Biochemist: Let's begin with the two sequences, each chain numbered sequentially as shown.
Target, a bacterial RusA family crossover junction endodeoxyribonuclease: MLPFEFIVTGSPVSLQTNNRTLLQNWKAKVRQAALDRLPVGASPIITPVRVIIAHYYKRQPPDIDNIIKPIIDGLNLVVYADDKQVTDLIVKRRNLKSLVNVQTIPAIIAQAFANDEPFVYVKIDVASEPFEL
Starting antibody Fv, VH then VL: VH: EVQLVESGGGLVQPGGSLRLSCAASGFDINYFIMTWVRQAPGKGLEWIGYIKIKFDRIYYASWAKSRSTISRDTSKNTVYLQMGSLRAEDMAVYYCARSAGGPLTALGAWGQGTTVTVSS VL: AIRMTQSPSSFSASTGDRVTITCQASESVSSLLSWYQQKPGKAPKLLIYYAKRLQSGVPSRFSGSGSGTDFTLTISSLQPEDFATYYCAQADPDDENQQVFGGGTKVEIK

Here is the predicted structure of the unmutated complex.
């Protein structure tokens, strides 16, 4: 079932927040967005994976390294069996204001982009070949 | 043809211990989460813990942590539960269950259970 | 730890009735909730997973709904083989991967 892709609307919550409820609600939102896209009868992934996270923001995004773990944890036992499977991680941050005149938009992003509100794109794919840098 | 067969139940004394086996057939336990659940007479289901076999990660209910050990022997396709310091409230049918083929958090296959009786 | 409160604990019903059983979590939880059916002397059987998804081989008269703290199992038209005890179970991978069962709901023939 790889690659597996989904969108989470809203702004990601930083791992460093003091608000445990806000963090847990964000993790639950990530998990629900994945569940809504998961094919009926899909087998969980038990092999190494590459995770791509792209935060499309309007202003004042969290530090890029602080949005990783809540998203990875939200997918545990849903998309993959264990977070030890995440061997490759690519994290991107994109300012929505700087995305003018874009003619080709991936279909999965197009609807979220048209709403002009922050969102997170997530992709889980097979891990890279051992020597691919 | 998926089967889980629990064994090792019987009569034990208070303060004693149990060692239960769950022999699996029709699937490789390495690809699933294997779970222990118990049910006291006339009572509901109570989760004990589980093991992610491929990742060697084991999780226990808070009440079970201090006196329980879940383990496996992949060459025999078998998981085990050891529990010490047994009390009357540990009298139950003990079930082994496997995660469902899709959802890891659901228990899709169950054994028929093995009964542990704790003497008074 | 999360507690699951299941209601009612028991009730009587007739064949053909629409039956609703609820589970309430002590804190907001994800949709990692399952429903099980257990007949006397038998092991439980999975009915519903991810709150709303029907397990393969389970009749379509069973359905699940809810999110957050409140979850519901519905049997649209009760059949003779549906008289059993029903359990919900919540898994939370963010709370040491705890799994917690509800106390059960016994559906008896009227």
């Amino acid at each position: 079932m790889l690659p597996f892709e989904f969108i989470v609307t809203g702004s990601p919550v930083s791992l460093q927040t003091n608000n445990r409820t806000l963090l847990q609600n964000w993790k639950a939102k990530v998990r629900q967005a994945a569940l809504d896209r998961l094919p009926v009868g899909a087998s969980p992934i038990i092999t190494p994976v590459r995770v791509i996270i792209a935060h499309y923001y309007k202003r004042q995004p969290p530090d890029i390294d602080n949005i990783i773990k809540p998203i990875i944890d939200g997918l545990n036992l849903v998309v993959y069996a264990d977070d030890k499977q995440v061997t490759d991680l690519i994290v991107k941050r994109r300012n929505l204001k700087s995305l003018v005149n874009v003619q080709t938009i991936p279909a999965i992003i197009a609807q979220a982009f048209a709403n002009d509100e922050p969102f997170v794109y997530v992709k889980i794919d097979v891990a890279s070949e051992p020597f691919e840098l | 043809e998926v089967q889980l067969v629990e064994s090792g139940g019987g009569l034990v004394q208070p303060g004693g211990s149990l060692r239960l086996s769950c022999a699996a057939s029709g699937f490789d336990i390495n690809y699933f989460i294997m779970t222990w659940v118990r049910q006291a007479p006339g009572k509901g289901l109570e989760w004990i813990g589980y093991i992610k076999i491929k990742f060697d990660r084991i999780y226990y209910a808070s009440w079970a942590k201090s006196r329980s050990t879940i383990s496996r022997d992949t060459s025999k396709n078998t998981v085990y539960l050891q529990m010490g310091s047994l009390r009357a409230e540990d009298m139950a049918v003990y079930y082994c269950a496997r995660s469902a083929g899709g959802p890891l958090t659901a228990l899709g296959a169950w054994g028929q259970g093995t009964t542990v009786t704790v003497s008074s | 730890a999360i507690r699951m409160t299941q209601s009612p604990s028991s009730f009587s019903a007739s064949t053909g009735d629409r039956v609703t059983i609820t589970c309430q979590a002590s804190e907001s939880v994800s949709s990692l909730l399952s429903w099980y059916q257990q007949k006397p002397g038998k092991a439980p059987k999975l009915l519903i997973y991810y709150a709303k998804r029907l397990q393969s081989g389970v009749p379509s008269r069973f359905s699940g709904s809810g999110s957050g703290t409140d979850f519901t199992l519905t049997i649209s038209s009760l059949q003779p083989e549906d008289f059993a005890t029903y359990y919900c179970a919540q898994a939370d991978p963010d709370d040491e991967n705890q799994q917690v069962f509800g106390g059960g709901t016994k559906v008896e023939i009227k």
Where on the target does the antibody sit?

Structural biologist: On a surface built from two helical stretches, Gln24 to Leu35 and Asp83 to Gln85, and the loops around Leu38 to Ile46 and Asn76 to Asp82. It is mixed ground: basic Lys27 and Arg31, acidic Asp82 and Asp83, and greasy Leu35, Leu77 and Ala81. VH mostly covers the acidic and loop side, and VL the side around Arg31. RusA enzymes cut Holliday junctions, the four-way DNA intermediates of recombination. Every structure and binding effect we discuss is computed; none has been measured.

Biochemist: Take the VH mutant p.Lys52Glu+p.Phe55Tyr+p.Gly102Leu. Lys52, in CDR-H2, forms a salt bridge with target Asp82 and a hydrogen bond to the backbone of Ala81. Phe55, in the same loop, lies against Ile46, Ala81, Asp82 and Gln85, and Gly102 in CDR-H3 lightly meets Ala42 to Pro44. What happens?

Structural biologist: It badly underperforms the starting design in silico, so the start remains the incumbent. Glu52 turns to Ile46, Tyr55 shifts to Ile46, Thr47 and Pro48, and Leu102 reaches Pro44 and Val78. A likely factor is charge: position 52 goes from pairing with Asp82 to sharing its negative sign. The three changes came together, though, so none can be blamed alone.

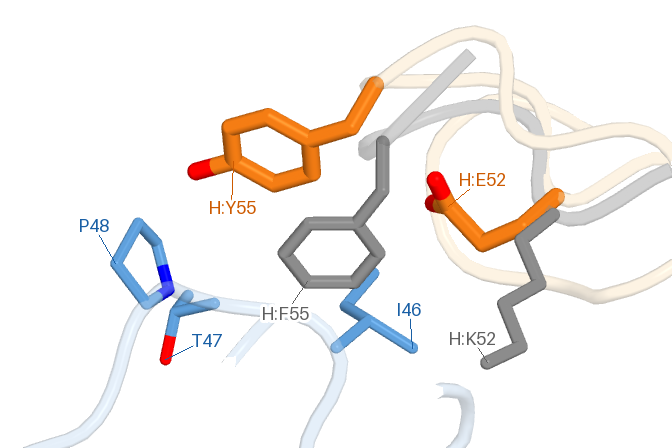
Close-up of VH p.Lys52Glu and p.Phe55Tyr, with the old binder laid onto the new pose, beside target Ile46, Thr47 and Pro48; old side chains are gray, new ones orange and target residues blue. These views use one predicted model apiece and draw its polar contacts as dashes; the text counts only contacts that most of the models share.

Biochemist: Next, a single VH change from the same start, p.Tyr50Asn. Tyr50 sits in CDR-H2 and only grazes target Leu77.

Structural biologist: This one is predicted to boost binding, and it becomes the incumbent. Asn50 itself has no steady contact with the target. Elsewhere, VH Phe55 now also rests on Lys84, and the VL Val29 backbone hydrogen-bonds to Arg31, while VL Ser30 gives up its own hydrogen bond there. Perhaps the smaller side chain lets its neighbours settle better, but that is an inference.

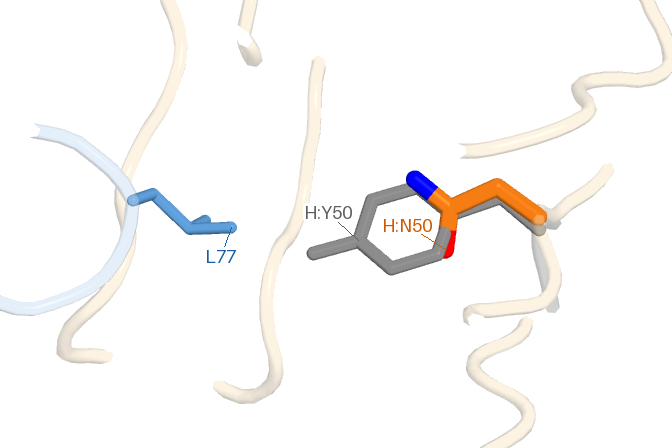
Close-up of VH p.Tyr50Asn beside target Leu77.

Biochemist: On that background, consider VL p.Pro93Leu. Pro93, in CDR-L3, touches target Arg31 and Leu77.

Structural biologist: Predicted affinity falls, and the incumbent stays. Leu93 keeps Arg31 but loses Leu77, which VL Asn97 picks up instead. VL Asp94 also loses its salt bridge with Arg31, and a lost charge pair is a plausible reason for the drop.

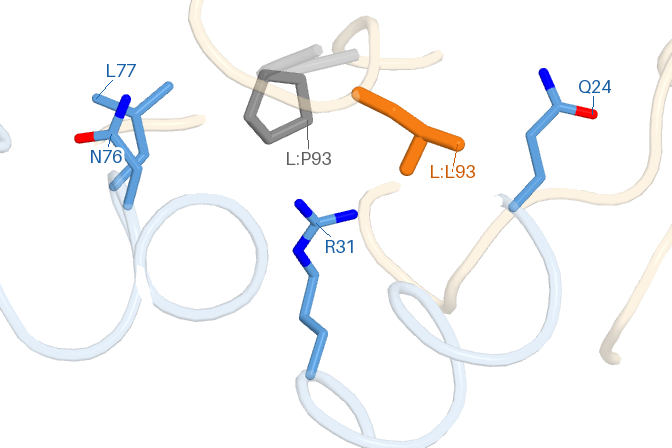
Close-up of VL p.Pro93Leu beside target Gln24, Arg31, Asn76 and Leu77.

Biochemist: What of the VL mutant p.Val29Ile+p.Ser31Gly+p.Asn97His? In CDR-L1, the Val29 backbone hydrogen-bonds to Arg31 and the Ser31 side chain to Gln32. Asn97, in CDR-L3, is just in reach of Leu77.

Structural biologist: It underperforms in silico, so nothing is carried forward. His97 does gain a hydrogen bond to Asn76 and a fuller contact with Leu77. Against that, Ile29 loses the bond to Arg31, and Gly31 has no side chain with which to hold Gln32. Those losses may outweigh the gains, though the trio doesn't show which change matters most.

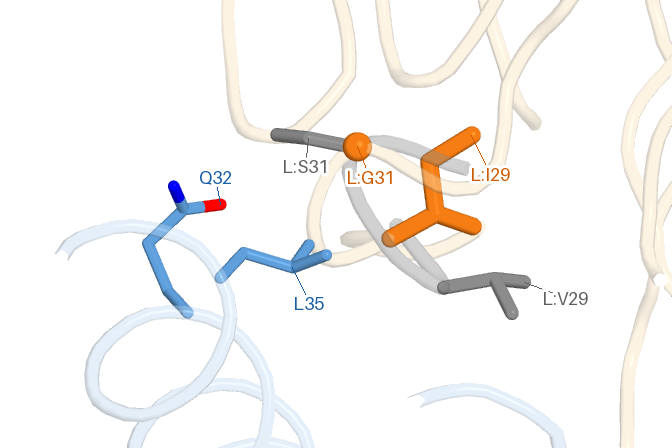
Close-up of VL p.Val29Ile and p.Ser31Gly beside target Gln32 and Leu35.

Biochemist: Now one change in each chain: VH p.Leu104Met+VL p.Leu32Tyr. Leu104, in CDR-H3, nestles against Pro44, Leu77 and Ala81. Leu32, in CDR-L1, covers Arg31 and Val78.

Structural biologist: The mutant is predicted to diminish binding sharply, and the incumbent holds. Yet Met104 and Tyr32 touch the same target residues as their predecessors. Only contacts elsewhere slip, such as VL Tyr50 with Leu38. The contact picture doesn't really account for so large a drop, and the pair can't be separated.

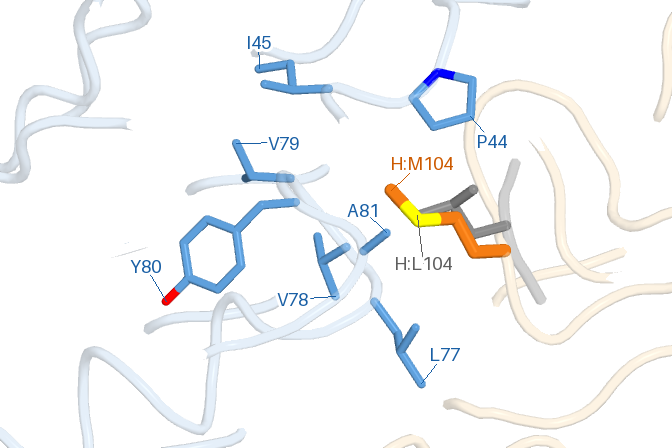
Close-up of VH p.Leu104Met beside target Pro44, Ile45, Leu77, Val78, Val79, Tyr80 and Ala81.

Biochemist: VL p.Pro93Leu returns, this time with VH p.Lys52Gln. Lys52 still has its salt bridge with Asp82 and its hydrogen bond to the Ala81 backbone, and Pro93 still touches Arg31 and Leu77.

Structural biologist: The pair outperforms the incumbent in silico and replaces it. Gln52 makes only light contact with Leu77, Ala81 and Asp82, while Leu93 now reaches both Arg31 and Leu77. Since p.Pro93Leu alone fell short on this same background, the gain depends on p.Lys52Gln, either by itself or in combination. Why giving up a salt bridge should help is not clear from the contacts.

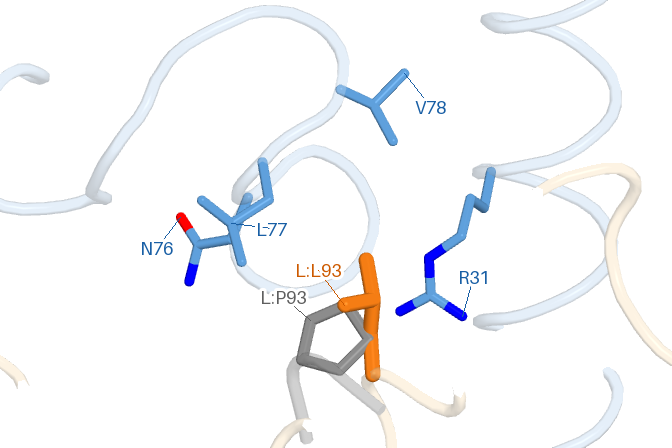
Close-up of VL p.Pro93Leu beside target Arg31, Asn76, Leu77 and Val78.

Biochemist: Then VH p.Phe55Ile, alone. Phe55 now spans Ala81, Asp82, Lys84 and Gln85.

Structural biologist: Predicted affinity falls steeply, so Phe55 stays. Ile55 keeps only Asp82, and neighbouring Lys54 lets go of Ile46. Gln52 does gain a hydrogen bond to the Ala81 backbone, but that doesn't rescue the mutant. Ile is smaller than Phe and lacks its flat aromatic ring, which probably explains the lost coverage.

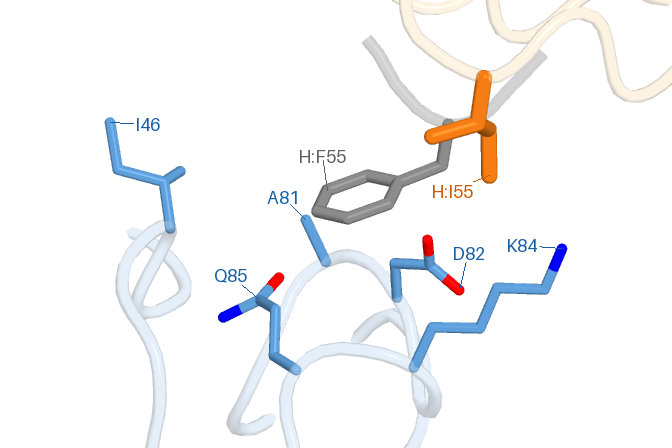
Close-up of VH p.Phe55Ile beside target Ile46, Ala81, Asp82, Lys84 and Gln85.

Biochemist: And VH p.Gly102Gln, also alone? Gly102 merely brushes Ser43.

Structural biologist: It is far behind the incumbent in the predictions and is dropped. That is surprising, because Gln102 gains contact with Ala42 and VH Arg57 adds a salt bridge with Asp83. The contacts give no reason for the loss.

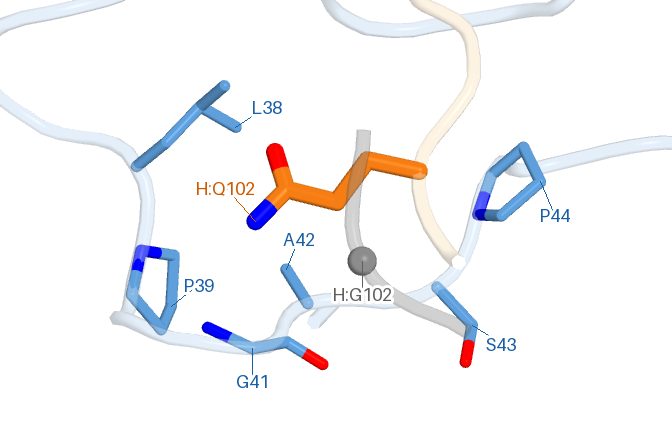
Close-up of VH p.Gly102Gln beside target Leu38, Pro39, Gly41, Ala42, Ser43 and Pro44.

Biochemist: How about VL p.Asp95His? Asp95 is in CDR-L3 but has no steady contact with the target.

Structural biologist: Predicted binding is essentially unchanged, and the incumbent stays. His95 finds no steady partner either, which fits a position that faces away from the action.

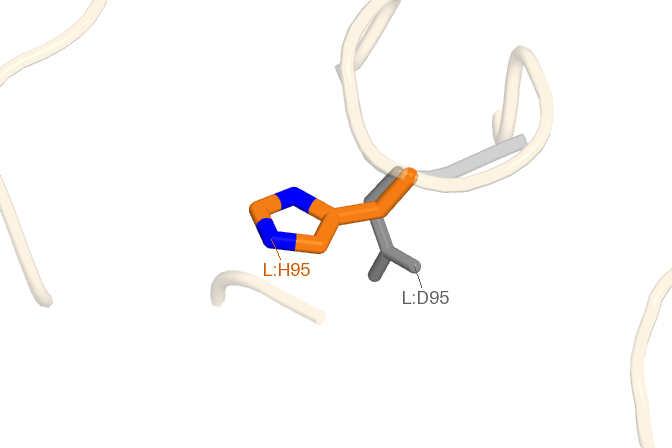
Close-up of VL p.Asp95His, with no target residue close enough to be drawn.

Biochemist: Next comes VH p.Tyr31Ile+p.Arg57Leu with VL p.Leu93Glu. Tyr31, in CDR-H1, leans on Ile46. Arg57, in CDR-H2, forms a salt bridge with Asp82, though it also sits near the like-charged Lys84. Leu93 covers Arg31 and Leu77.

Structural biologist: The mutant is predicted to bind far more weakly, and the incumbent is kept. The model can't place it dependably, so there are no new contacts to trust. Leu57 cannot pair with Asp82 as Arg57 does, which may contribute, but the three changes are not separated.

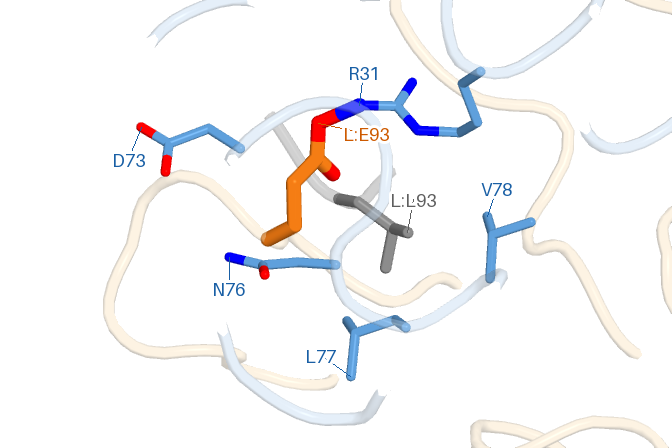
Close-up of VL p.Leu93Glu beside target Arg31, Asp73, Asn76, Leu77 and Val78.

Biochemist: Here is another VH trio: p.Phe55Tyr+p.Gly102Gln+p.Pro103Ala. Phe55 spans Ala81, Asp82, Lys84 and Gln85, while Gly102 and Pro103 lightly meet Ser43 and Pro44.

Structural biologist: Together they outperform the incumbent in silico and take its place. Tyr55 rests on Asp82 and Lys84, Gln102 covers Gly41 and Ala42, and Ala103 stays near Pro44. Gln52 gains a hydrogen bond to the Ala81 backbone, while Tyr31 and Lys54 lose Ile46. As p.Gly102Gln failed alone, its value seems to depend on its companions; an easier fit beside the smaller Ala103 is one possibility.

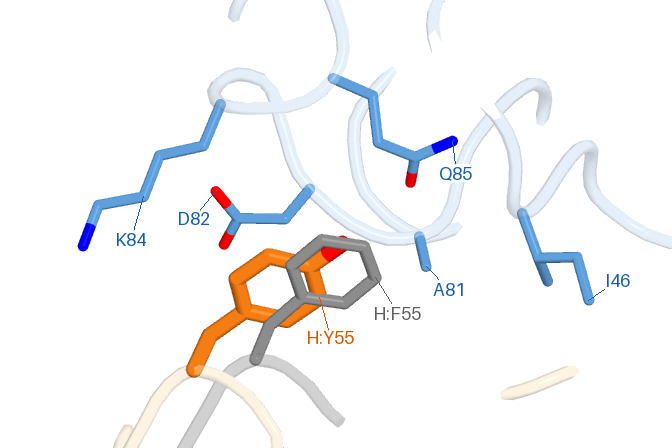
Close-up of VH p.Phe55Tyr beside target Ile46, Ala81, Asp82, Lys84 and Gln85.

Biochemist: On this new background, try VH p.Ile33Leu+p.Gly101Arg with VL p.Arg53His. Ile33, in CDR-H1, touches Leu77, and the Gly101 backbone, in CDR-H3, hydrogen-bonds to Ser43. Arg53, in CDR-L2, hydrogen-bonds to the backbone of Leu35, Leu38 and Pro39.

Structural biologist: Predicted affinity comes out level, so the incumbent is retained. Leu33 and the Arg101 backbone repeat the old contacts. His53 loses all those hydrogen bonds and only skims Val40, yet no net penalty appears. Either they contribute little or another change compensates.

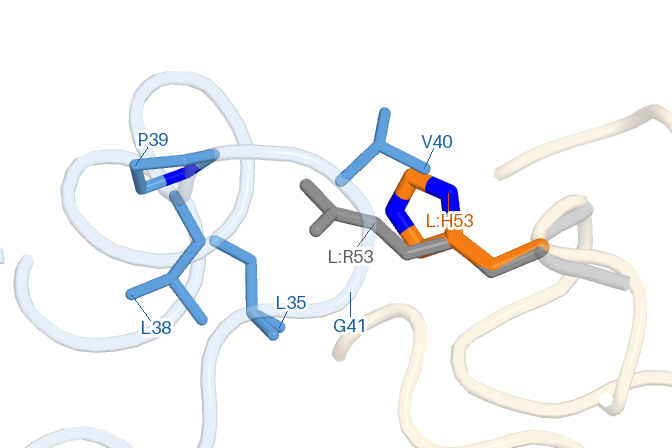
Close-up of VL p.Arg53His beside target Leu35, Leu38, Pro39, Val40 and Gly41.

Biochemist: What about the VL mutant p.Arg53Val+p.Leu93Trp+p.Asp94Pro? Arg53 and Leu93 have the roles we've described, and Asp94 forms salt bridges with Lys27 and Arg31.

Structural biologist: It underperforms by a wide margin in silico, and the incumbent survives. Again the modelled placement is too uncertain to read contacts from. Pro94 has no charge to offer the two basic residues, a likely part of the problem, but the bulky Trp93 arrived at the same time.

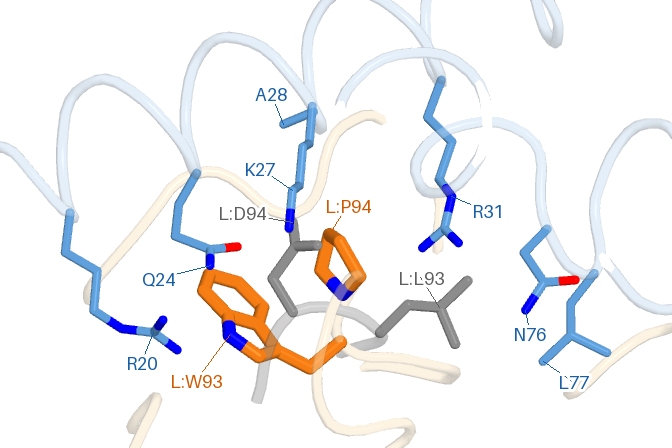
Close-up of VL p.Leu93Trp and p.Asp94Pro beside target Arg20, Gln24, Lys27, Ala28, Arg31, Asn76 and Leu77.

Biochemist: And VL p.Leu93Asp by itself? Leu93 still bridges Arg31 and Leu77.

Structural biologist: Binding is predicted to diminish severely, so Leu93 stays. No reliable pose emerges for Asp93. Arg31 might seem to invite an acid, but a charged side chain is a poor match for greasy Leu77, which may be what counts.

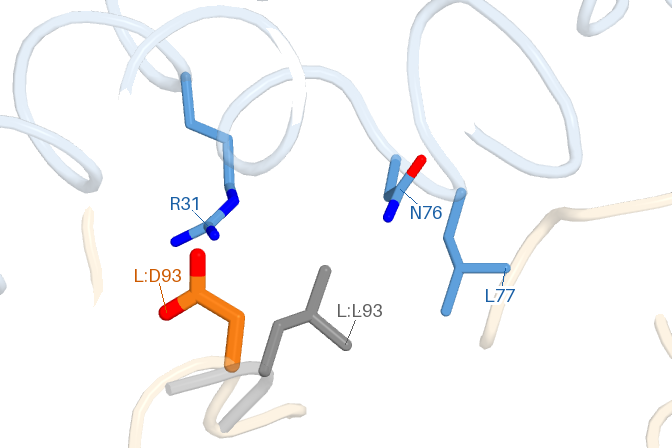
Close-up of VL p.Leu93Asp, laid onto the earlier design's pose, beside target Arg31, Asn76 and Leu77.

Biochemist: So which design finishes as the overall best?

Structural biologist: The mutant that brought in Tyr55, Gln102 and Ala103, which also carries VH Asn50 and Gln52 and VL Leu93. It is predicted to bind far better than the starting design.
Final antibody Fv, VH then VL: VH: EVQLVESGGGLVQPGGSLRLSCAASGFDINYFIMTWVRQAPGKGLEWIGNIQIKYDRIYYASWAKSRSTISRDTSKNTVYLQMGSLRAEDMAVYYCARSAGQALTALGAWGQGTTVTVSS VL: AIRMTQSPSSFSASTGDRVTITCQASESVSSLLSWYQQKPGKAPKLLIYYAKRLQSGVPSRFSGSGSGTDFTLTISSLQPEDFATYYCAQADLDDENQQVFGGGTKVEIK

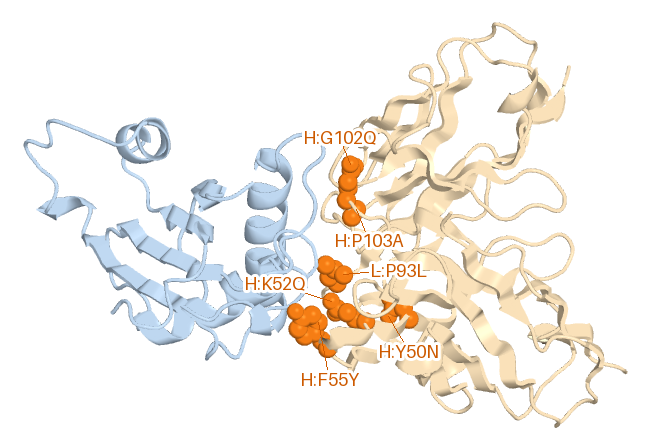
The whole final complex, with the target in pale blue, the binder in pale orange and the side chains that differ from the start as orange spheres.

Biochemist: What, then, does this target want from a binder?

Structural biologist: In VH, the predictions favor an aromatic residue at 55, over Asp82 and Lys84. Ile fails there alone, while Tyr appears in both a losing and a winning trio. At 52 they favor neutral Gln; Glu was seen only in a losing trio. Small Asn beats Tyr at 50. Arg57, paired with Asp82, and Leu104, set among Pro44, Leu77 and Ala81, look worth keeping, though their replacements were tested only in company. Gln102 belongs with its partners, not on its own.

In VL, position 93 suits a greasy, mid-sized Leu against Arg31 and Leu77, at least once Gln52 is present. Asp should be avoided there, and probably Glu and Trp, which were tried only in groups. Asp94 suits basic Lys27 and Arg31. Arg53 may be negotiable, since His was tolerated within a trio, and position 95 appears free to vary. The broad lesson is to match charge to charge, cover the greasy patches, and test changes together as well as singly, because their predicted effects depend on the background.